A valine on a helix, with a lysine next door and acidic side chains nearby, is the landmark of this site on a transcriptional regulator from Bacillaceae. The binder was an antibody Fv, and a script chose its swaps, making each variant from the best design so far, the incumbent. Nothing was measured: every structure and outcome came from a structure prediction model.

The target: MNILICSLLKGYIIRRKLRERIIMLKSKIKIRLAELDMKQQDLAEELGVTKQSLNAWVNGRSIPTLEMAFKIAVKLDCTVDDLFTYTED

The starting antibody: VH: QVQLVESGGNVVQPGRSLRLSCTASGFTFSKHQMHWVRQAPDKGLEWVAIINRDGVAIFYADSVKGRFTISRDNSKDTLYLQMNSLRAEDTAVYYCAKQKRGKRAYFYMDVWGQGTTVTVSS VL: DIQMTQSPSTLSASVGDRVTITCRASQSIRDYLAWYQQKPGKAPKLLIYKASTLQSGVPSRFSGSGSGTEFTLTISGLQPDDFATYYCQQTLLWVTFGQGTKVEIK

Backbone model:
Amino acid sequence: MNILICSLLKGYIIRRKLRERIIMLKSKIKIRLAELDMKQQDLAEELGVTKQSLNAWVNGRSIPTLEMAFKIAVKLDCTVDDLFTYTED
Amino acid sequence: QVQLVESGGNVVQPGRSLRLSCTASGFTFSKHQMHWVRQAPDKGLEWVAIINRDGVAIFYADSVKGRFTISRDNSKDTLYLQMNSLRAEDTAVYYCAKQKRGKRAYFYMDVWGQGTTVTVSS
Amino acid sequence: DIQMTQSPSTLSASVGDRVTITCRASQSIRDYLAWYQQKPGKAPKLLIYKASTLQSGVPSRFSGSGSGTEFTLTISGLQPDDFATYYCQQTLLWVTFGQGTKVEIK
Repeated sequence: MNILICSLLKGYIIRRKLRERIIMLKSKIKIRLAELDMKQQDLAEELGVTKQSLNAWVNGRSIPTLEMAFKIAVKLDCTVDDLFTYTED
Repeated sequence: QVQLVESGGNVVQPGRSLRLSCTASGFTFSKHQMHWVRQAPDKGLEWVAIINRDGVAIFYADSVKGRFTISRDNSKDTLYLQMNSLRAEDTAVYYCAKQKRGKRAYFYMDVWGQGTTVTVSS
Repeated sequence: DIQMTQSPSTLSASVGDRVTITCRASQSIRDYLAWYQQKPGKAPKLLIYKASTLQSGVPSRFSGSGSGTEFTLTISGLQPDDFATYYCQQTLLWVTFGQGTKVEIK
């Protein structure tokens, strides 16, 4: 197997495992935005974060800090438990 | 109907502490984010603090950080403001306010109490 | 922080007049603005939220307009009950109030 192909496969496997871990934590931010008639882009601006960062949290590609999660909850008039669910498996 | 009643305002010396209470009625207190707003004599309104429904997400204006603590007891339908290290600049009428709920109702305050007066003087 | 500046600070008017109060934000707040009325010795009362939406129970002579950095509150046909101080409030980055505009009897 070519060294370049092997390195690309290792990168793919690492990224896939990270995504699998994050998928166990499900975001409900998009649902809450719809309840409030608020755009995801507008939330990013209100939080002072990039659209890319917020999109990653919404889609489970990354996890906000706990401090940011509380900030999001206050901005969306809810609790952190309203915004995230965690399920093992 | 929907009502907020503040109490605990007093005349105190600088450096002392005071605890304000705000009792809610006529709505489900535990479903609402709450604010404290103050107004110095002959001055405008100054936002002080917000607390979320379950009391665990709290944010303060810079002028009171480290000295004031907002809290709530949802079993008593009561909001609190603990004020420590009081200064002359803290002299004001203190209002509690209910945040409006619903679509596009971001931090708008639709119900206010009558206020309680805090005077900090020598 | 977002600074909110109201003008004028004081305005003298007669019953029946059309009154306009201006509020300017130090940066764009889109439509994240409210107007409050406060009478002496009383708590503020929400008049308008989201820049132009009338709060329930507020008379239709009150109207709000604007977006971005400049907003106006208009009272068409001023009534005796309208002599009060008016505050704007931004809600985009936490909460900031304007310094107030007092509407007095001429």

Numbering is sequential along each chain, and antibody residues are marked heavy-chain or light-chain. At the start, heavy-chain Q33, I50, F59 and F107 and light-chain W94 surrounded the target's V74. The heavy-chain CDR-H3 loop lay along the target's L36, D37 and M38, while the light chain faced its acidic D42, E45 and E46.

The first trial, heavy-chain N52->P + heavy-chain F107->L + light-chain Y32->W, was predicted to bind far worse. The tryptophan spread across the target's M38, D42 and E46 but lacked the tyrosine's hydrogen bond to E46. The proline leaned on the target's V74, while the leucine gave up the phenylalanine's hold on V74 and K75. Any of these swaps could have been responsible.

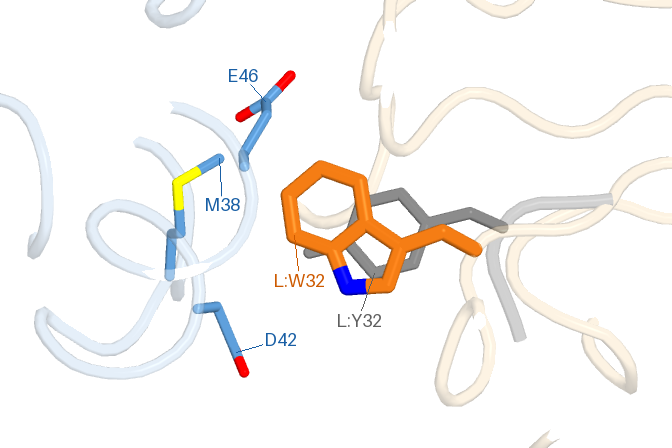
Light-chain Y32->W beside the target's M38, D42 and E46, with the old side chain gray, the new one orange and target residues blue. These views use one predicted model apiece and draw its polar contacts as dashes; only those that persist from model to model count as bonds in the text.

Heavy-chain R53->K + heavy-chain G102->V + light-chain R30->Q was expected to reduce affinity sharply. The model could not place this variant reliably. Both arginines had formed salt bridges, heavy-chain R53 with the target's D77 and light-chain R30 with its E45. Lysine keeps the charge with less reach and glutamine drops it, but without a dependable structure the cause stayed open.

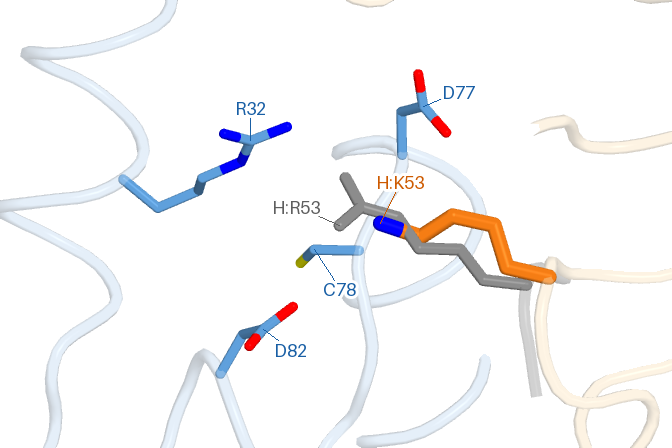
Heavy-chain R53->K with the target's R32, D77, C78 and D82.

With heavy-chain D54->G + heavy-chain G102->A, the modelled interaction got weaker. The aspartate had rested against the target's T79, and neither new residue kept a steady contact. Heavy-chain V56 also left the target's F70, and heavy-chain K103 left its D37, suggesting that small changes had loosened both loops.

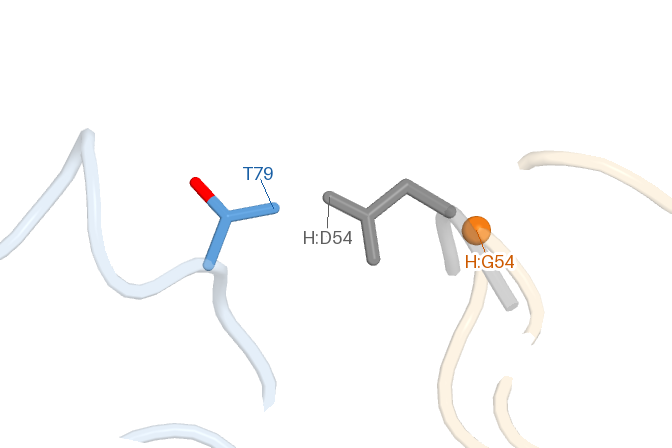
Heavy-chain D54->G near the target's T79.

Heavy-chain R53->I + heavy-chain F107->W was predicted to be tolerated, with no clear change, and the incumbent stayed. Isoleucine traded the arginine's bonds to the target's D77 for packing against C78 and T79, and removed a positive charge from beside the target's R32. The tryptophan, whose ring can donate a hydrogen bond, made one to the backbone of the target's V74. Gains and losses may have cancelled.

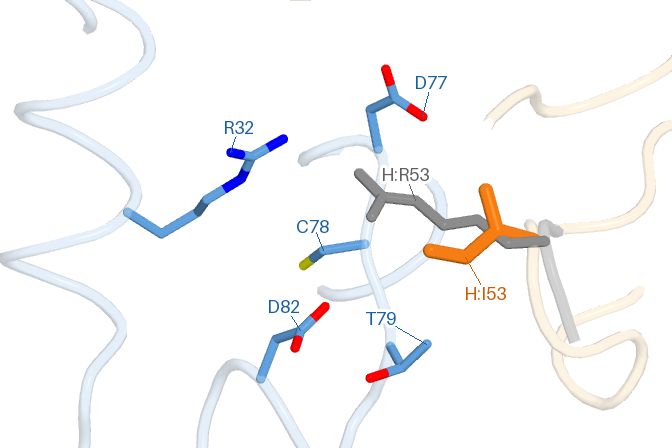
Heavy-chain R53->I among the target's R32, D77, C78, T79 and D82.

Light-chain L92->F + light-chain L93->F was predicted to be advantageous, and became the incumbent. Light-chain F92 kept its backbone hydrogen bond to the target's K75 and extended its contact from E46 to E45. Light-chain F93 settled against the target's E46, which the leucine had only grazed. Glutamates have a nonpolar stretch beneath their charged tips, and the broad rings plausibly covered it better.

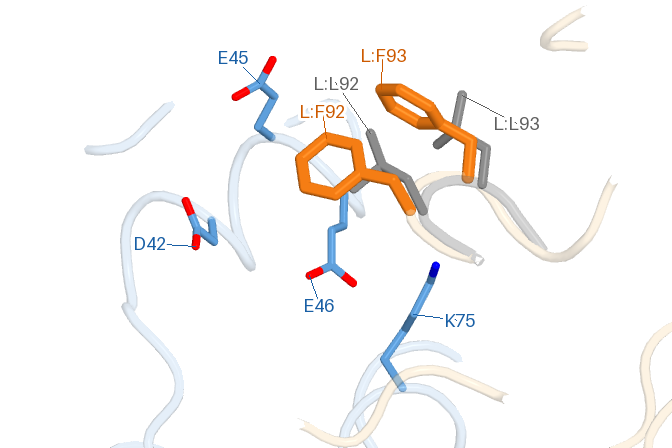
Light-chain L92->F + L93->F with the target's D42, E45, E46 and K75.

Next came heavy-chain A57->N + heavy-chain R101->G + light-chain Y32->S, which was predicted to bind worse. The alanine's contact with the target's F70 disappeared, as did the tyrosine's packing and hydrogen bond with its E46. Serine has a hydroxyl too, but on a much shorter side chain. None of the new residues held the target steadily, and the antibody adopted a different pose.

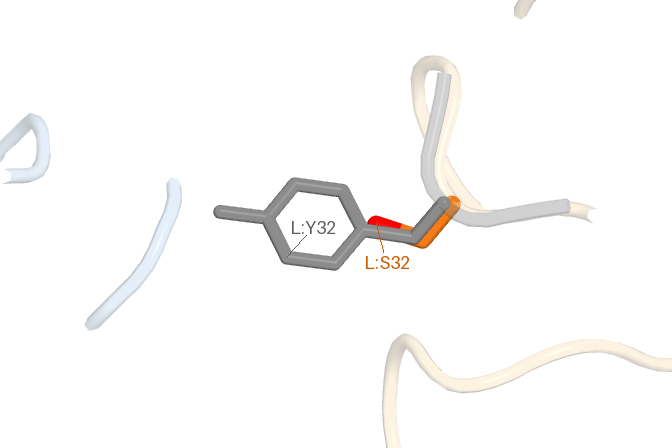
Light-chain Y32->S, with the old binder superimposed on the new pose and no target residue near enough to draw.

The pair heavy-chain N52->R + heavy-chain F107->M was predicted to be severely damaging. No trustworthy arrangement of the complex emerged. The asparagine had sat just within reach of the target's V74, C78 and T79, so a long arginine may have crowded that corner, though the methionine's share is unknown.

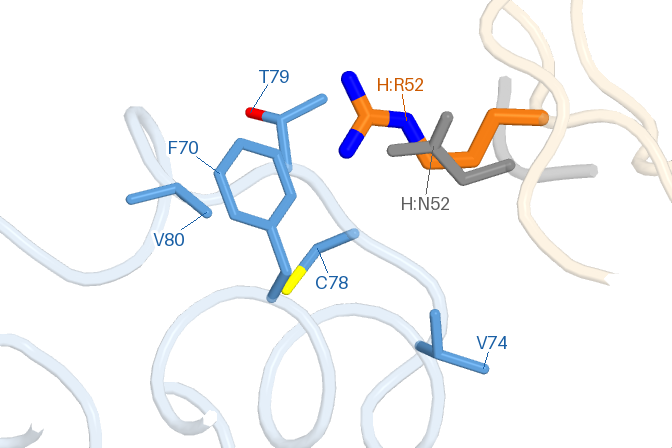
Heavy-chain N52->R with the target's F70, V74, C78, T79 and V80.

For heavy-chain R53->S + D54->G + K103->S, expected affinity fell steeply. Again the model could not settle on a placement. The original side chains had touched the target's D77 and T79 from one loop and its L36 and D37 from another, and shortening them all together probably removed too much support.

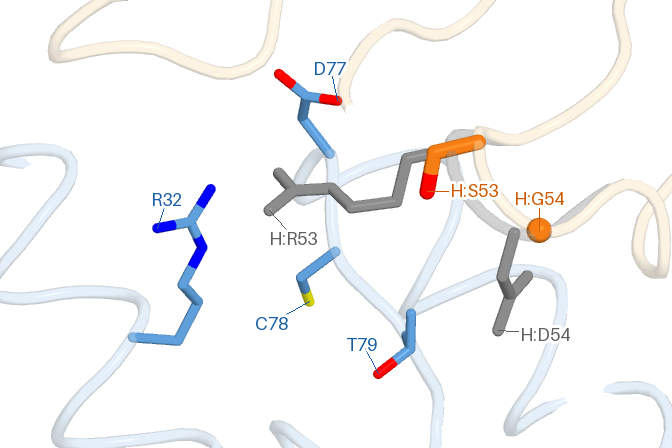
Heavy-chain R53->S + D54->G near the target's R32, D77, C78 and T79.

Heavy-chain I58->K + K100->L + Y106->R was expected to enhance affinity, and all three swaps were carried forward. The incumbent's tyrosine had made no lasting contact. The arginine lay against the target's M38 and K75, formed a salt bridge with E46 and hydrogen-bonded to the K75 backbone, despite the lysine's like charge. Meanwhile, heavy-chain R53 moved from the target's D77 to D82, away from R32. The other new residues had no steady target contact, making the arginine the likeliest contributor, though it was not tested alone.

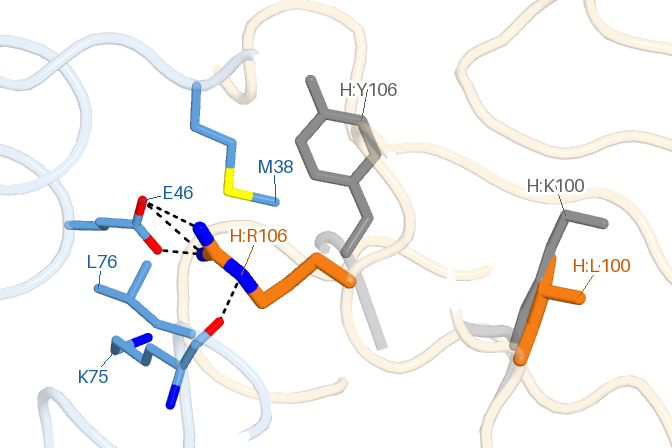
Heavy-chain Y106->R + K100->L with the target's M38, E46, K75 and L76.

The modelled interaction weakened with heavy-chain R106->M + heavy-chain F107->L + light-chain F92->G. Methionine still touched the target's M38 but could not reproduce the arginine's salt bridge or hydrogen bond. The leucine lost touch with the target, and glycine left little contact where the ring had covered the target's D42, E45 and E46. New polar contacts elsewhere apparently did not compensate.

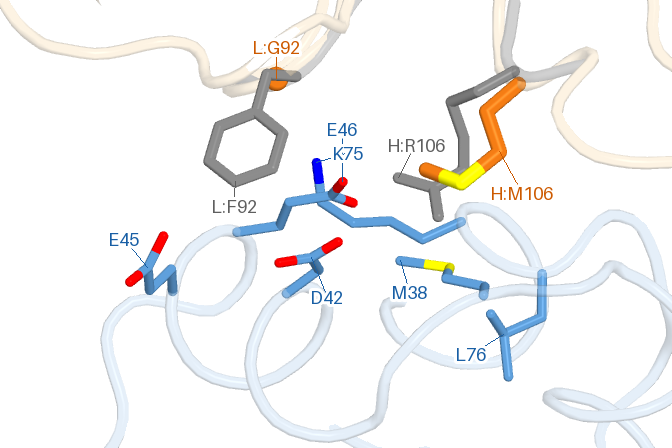
Heavy-chain R106->M + light-chain F92->G with the target's M38, D42, E45, E46, K75 and L76.

Heavy-chain F59->I + R106->A + F107->L was predicted to be damaging. Heavy-chain F59 had spanned the target's F70, K71 and V74, whereas isoleucine only brushed the last two. Alanine kept none of the arginine's contacts, and the leucine hardly reached the target's V74. Smaller side chains seem to have left this helix poorly covered.

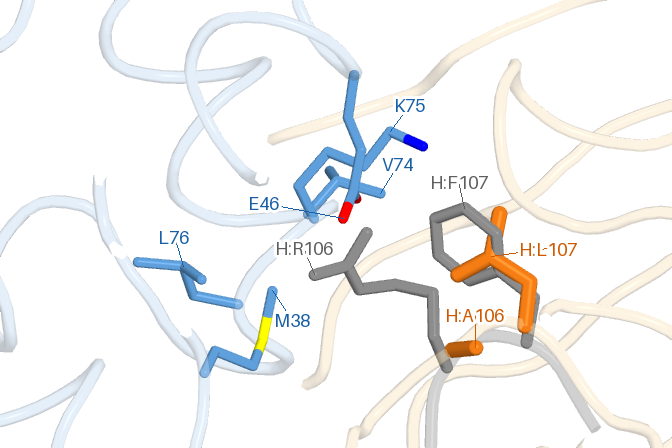
Heavy-chain R106->A + F107->L with the target's M38, E46, V74, K75 and L76.

A variant carrying heavy-chain Q33->Y + heavy-chain F59->Y + light-chain R30->K was predicted to bind much worse. Its position on the target was too uncertain to read contacts from. The glutamine had fitted against the target's V74 and D77 and hydrogen-bonded to the V74 backbone, a role a bulky tyrosine might struggle to fill. The other swaps also altered established contacts, so blame could not be assigned.

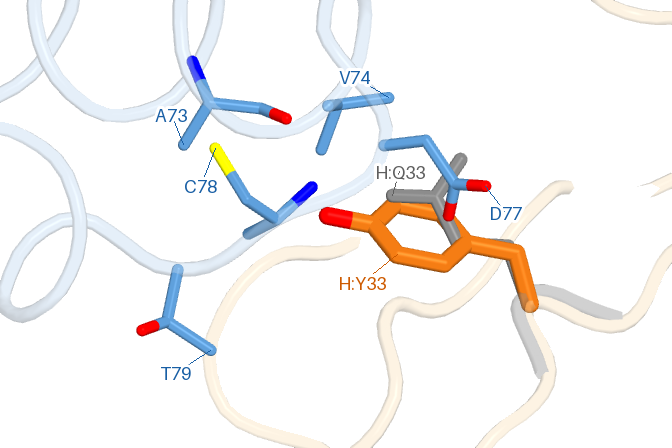
Heavy-chain Q33->Y by the target's A73, V74, D77, C78 and T79, with the variant superimposed on the earlier design's pose.

Heavy-chain R104->K + F107->L was expected to reduce affinity. The arginine had lain along the target's D37 and M38, with a backbone-to-backbone hydrogen bond to L36. Lysine merely skimmed L36, and the leucine had no stable contact. Since a backbone bond needs no particular side chain, its loss suggests that the loop had shifted.

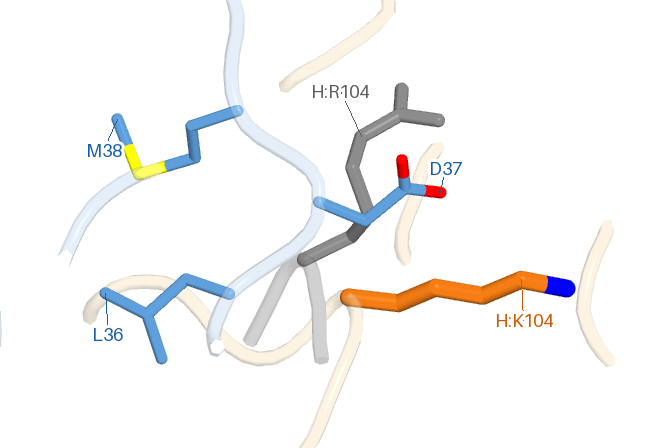
Heavy-chain R104->K beside the target's L36, D37 and M38.

With heavy-chain N52->G + F107->L + Y108->F, the modelled interaction got stronger, and this became the incumbent. None of the new residues made a firm contact. Instead, heavy-chain R106 gave up its salt bridge to the target's E46 and bonded to the L36 backbone, which heavy-chain R104 released, while light-chain Y32 regained its hydrogen bond to E46. The benefit may have come from this rearrangement, but the contacts do not settle it. Heavy-chain F107->L had previously appeared only in losing variants, a reminder that a swap cannot be judged by its company.

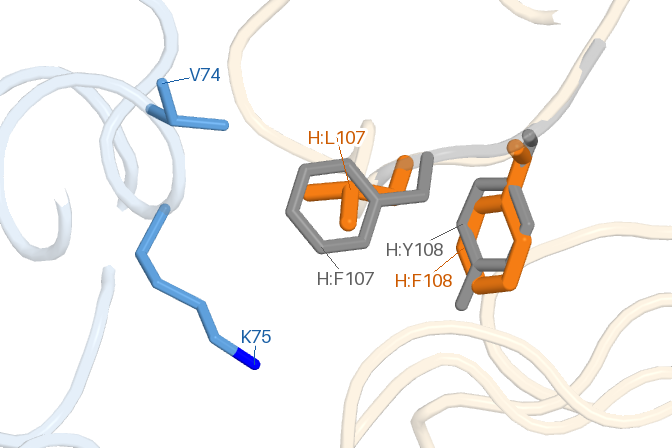
Heavy-chain F107->L + Y108->F with the target's V74 and K75.

Heavy-chain R106->K + light-chain F92->L + light-chain F93->Y was predicted to be very damaging. Lysine kept the charge but not the arginine's hydrogen bonds to the backbone of the target's L36 and D37, perhaps because it lacks the broad guanidinium group. The leucine lost the ring's contact with the target's D42 and E45. The tyrosine did hydrogen-bond to E45, and the pose shifted.

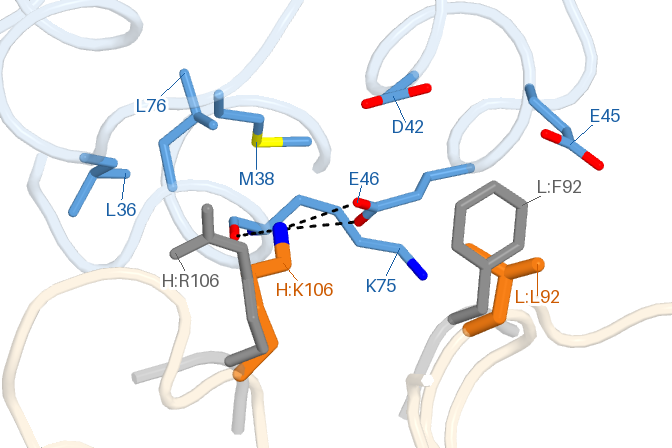
Light-chain F92->L + heavy-chain R106->K with the target's L36, M38, D42, E45, E46, K75 and L76.

Predicted binding worsened with light-chain T91->D + F92->Y + F93->W. The tyrosine gained a hydrogen bond to the target's E45 but lost contact with D42, while the aspartate only grazed the target's K75 and the tryptophan its E46. Heavy-chain R106 swung back to E46, leaving the target's L36 and M38. Adding negative charge near an acidic patch may also have hurt.

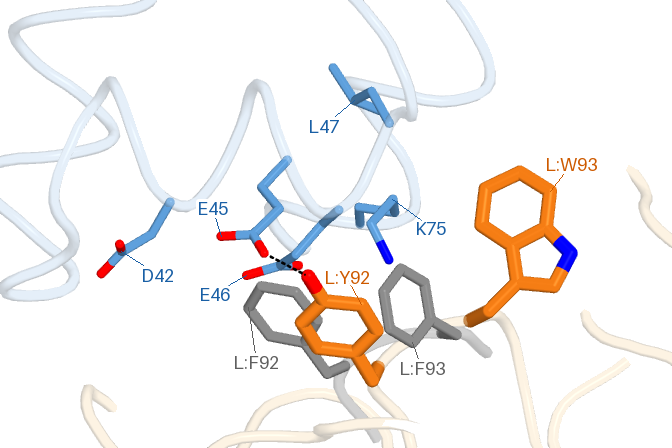
Light-chain F92->Y + F93->W with the target's D42, E45, E46, L47 and K75.

Light-chain Y32->F + F92->Y was expected to reduce affinity greatly. In effect, a hydroxyl moved from one ring to another. Light-chain F32 could not hydrogen-bond to the target's E46 and drifted to the edge of contact, while light-chain Y92 no longer reached D42. Heavy-chain R106 again left the target's L36 for E46. One reading is that the original tyrosine satisfied E46 and freed the arginine for the backbone.

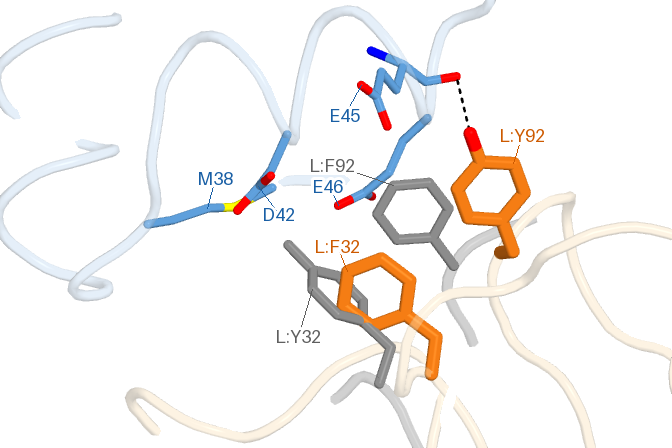
Light-chain F92->Y + Y32->F with the target's M38, D42, E45 and E46.

For heavy-chain R106->Y + light-chain F92->L + light-chain F93->R, the modelled interaction became far weaker. Tyrosine replaced none of the arginine's contacts with the target's L36, D37 and M38, and the leucine again covered less of the acidic helix. The new arginine scarcely touched the target's E45 and E46, so opposite charges alone did not produce a salt bridge.

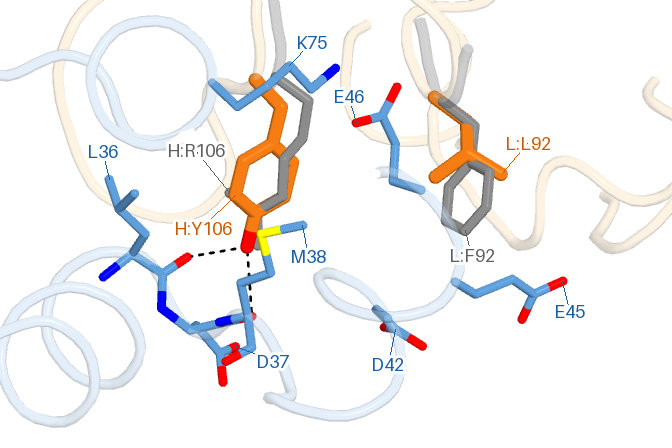
Light-chain F92->L + heavy-chain R106->Y with the target's L36, D37, M38, D42, E45, E46 and K75.

The best design overall carried heavy-chain N52->G + I58->K + K100->L + Y106->R + F107->L + Y108->F and light-chain L92->F + L93->F. It was predicted to bind far better than the start, with a confidently modelled interface.

Its sequence: VH: QVQLVESGGNVVQPGRSLRLSCTASGFTFSKHQMHWVRQAPDKGLEWVAIIGRDGVAKFYADSVKGRFTISRDNSKDTLYLQMNSLRAEDTAVYYCAKQLRGKRARLFMDVWGQGTTVTVSS VL: DIQMTQSPSTLSASVGDRVTITCRASQSIRDYLAWYQQKPGKAPKLLIYKASTLQSGVPSRFSGSGSGTEFTLTISGLQPDDFATYYCQQTFFWVTFGQGTKVEIK

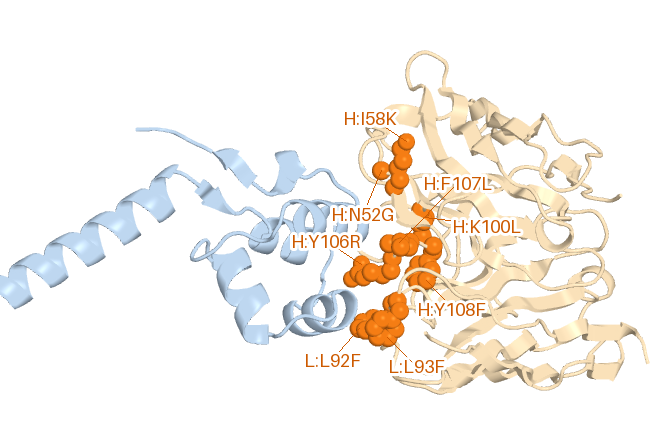
The final complex, with the target pale blue, the binder pale orange and side chains that differ from the start as orange spheres.

The predictions favored a snug, largely nonpolar cover over the target's F70, K71, V74 and K75, supplied by heavy-chain I50, V56, A57 and F59 and light-chain W94, with heavy-chain Q33 bonding to the V74 backbone. On the target's acidic helix, they favored an arginine at light-chain 30 for D42 and E45, a tyrosine at light-chain 32 for E46, and a phenylalanine at light-chain 92 across all three. The target's L36 to M38 stretch suited an arginine at heavy-chain 106 that could bond to its backbone, with heavy-chain K103 alongside. Heavy-chain R53 paired with the target's D82, though isoleucine there was tolerated in one combination.

Swaps always came in groups, so the warnings are inferences. The predictions argued against replacing heavy-chain R106, losing the hydroxyl of light-chain Y32, shrinking or hydroxylating light-chain F92, adding bulk at heavy-chain 33 or 52, and trimming several contacting side chains at once.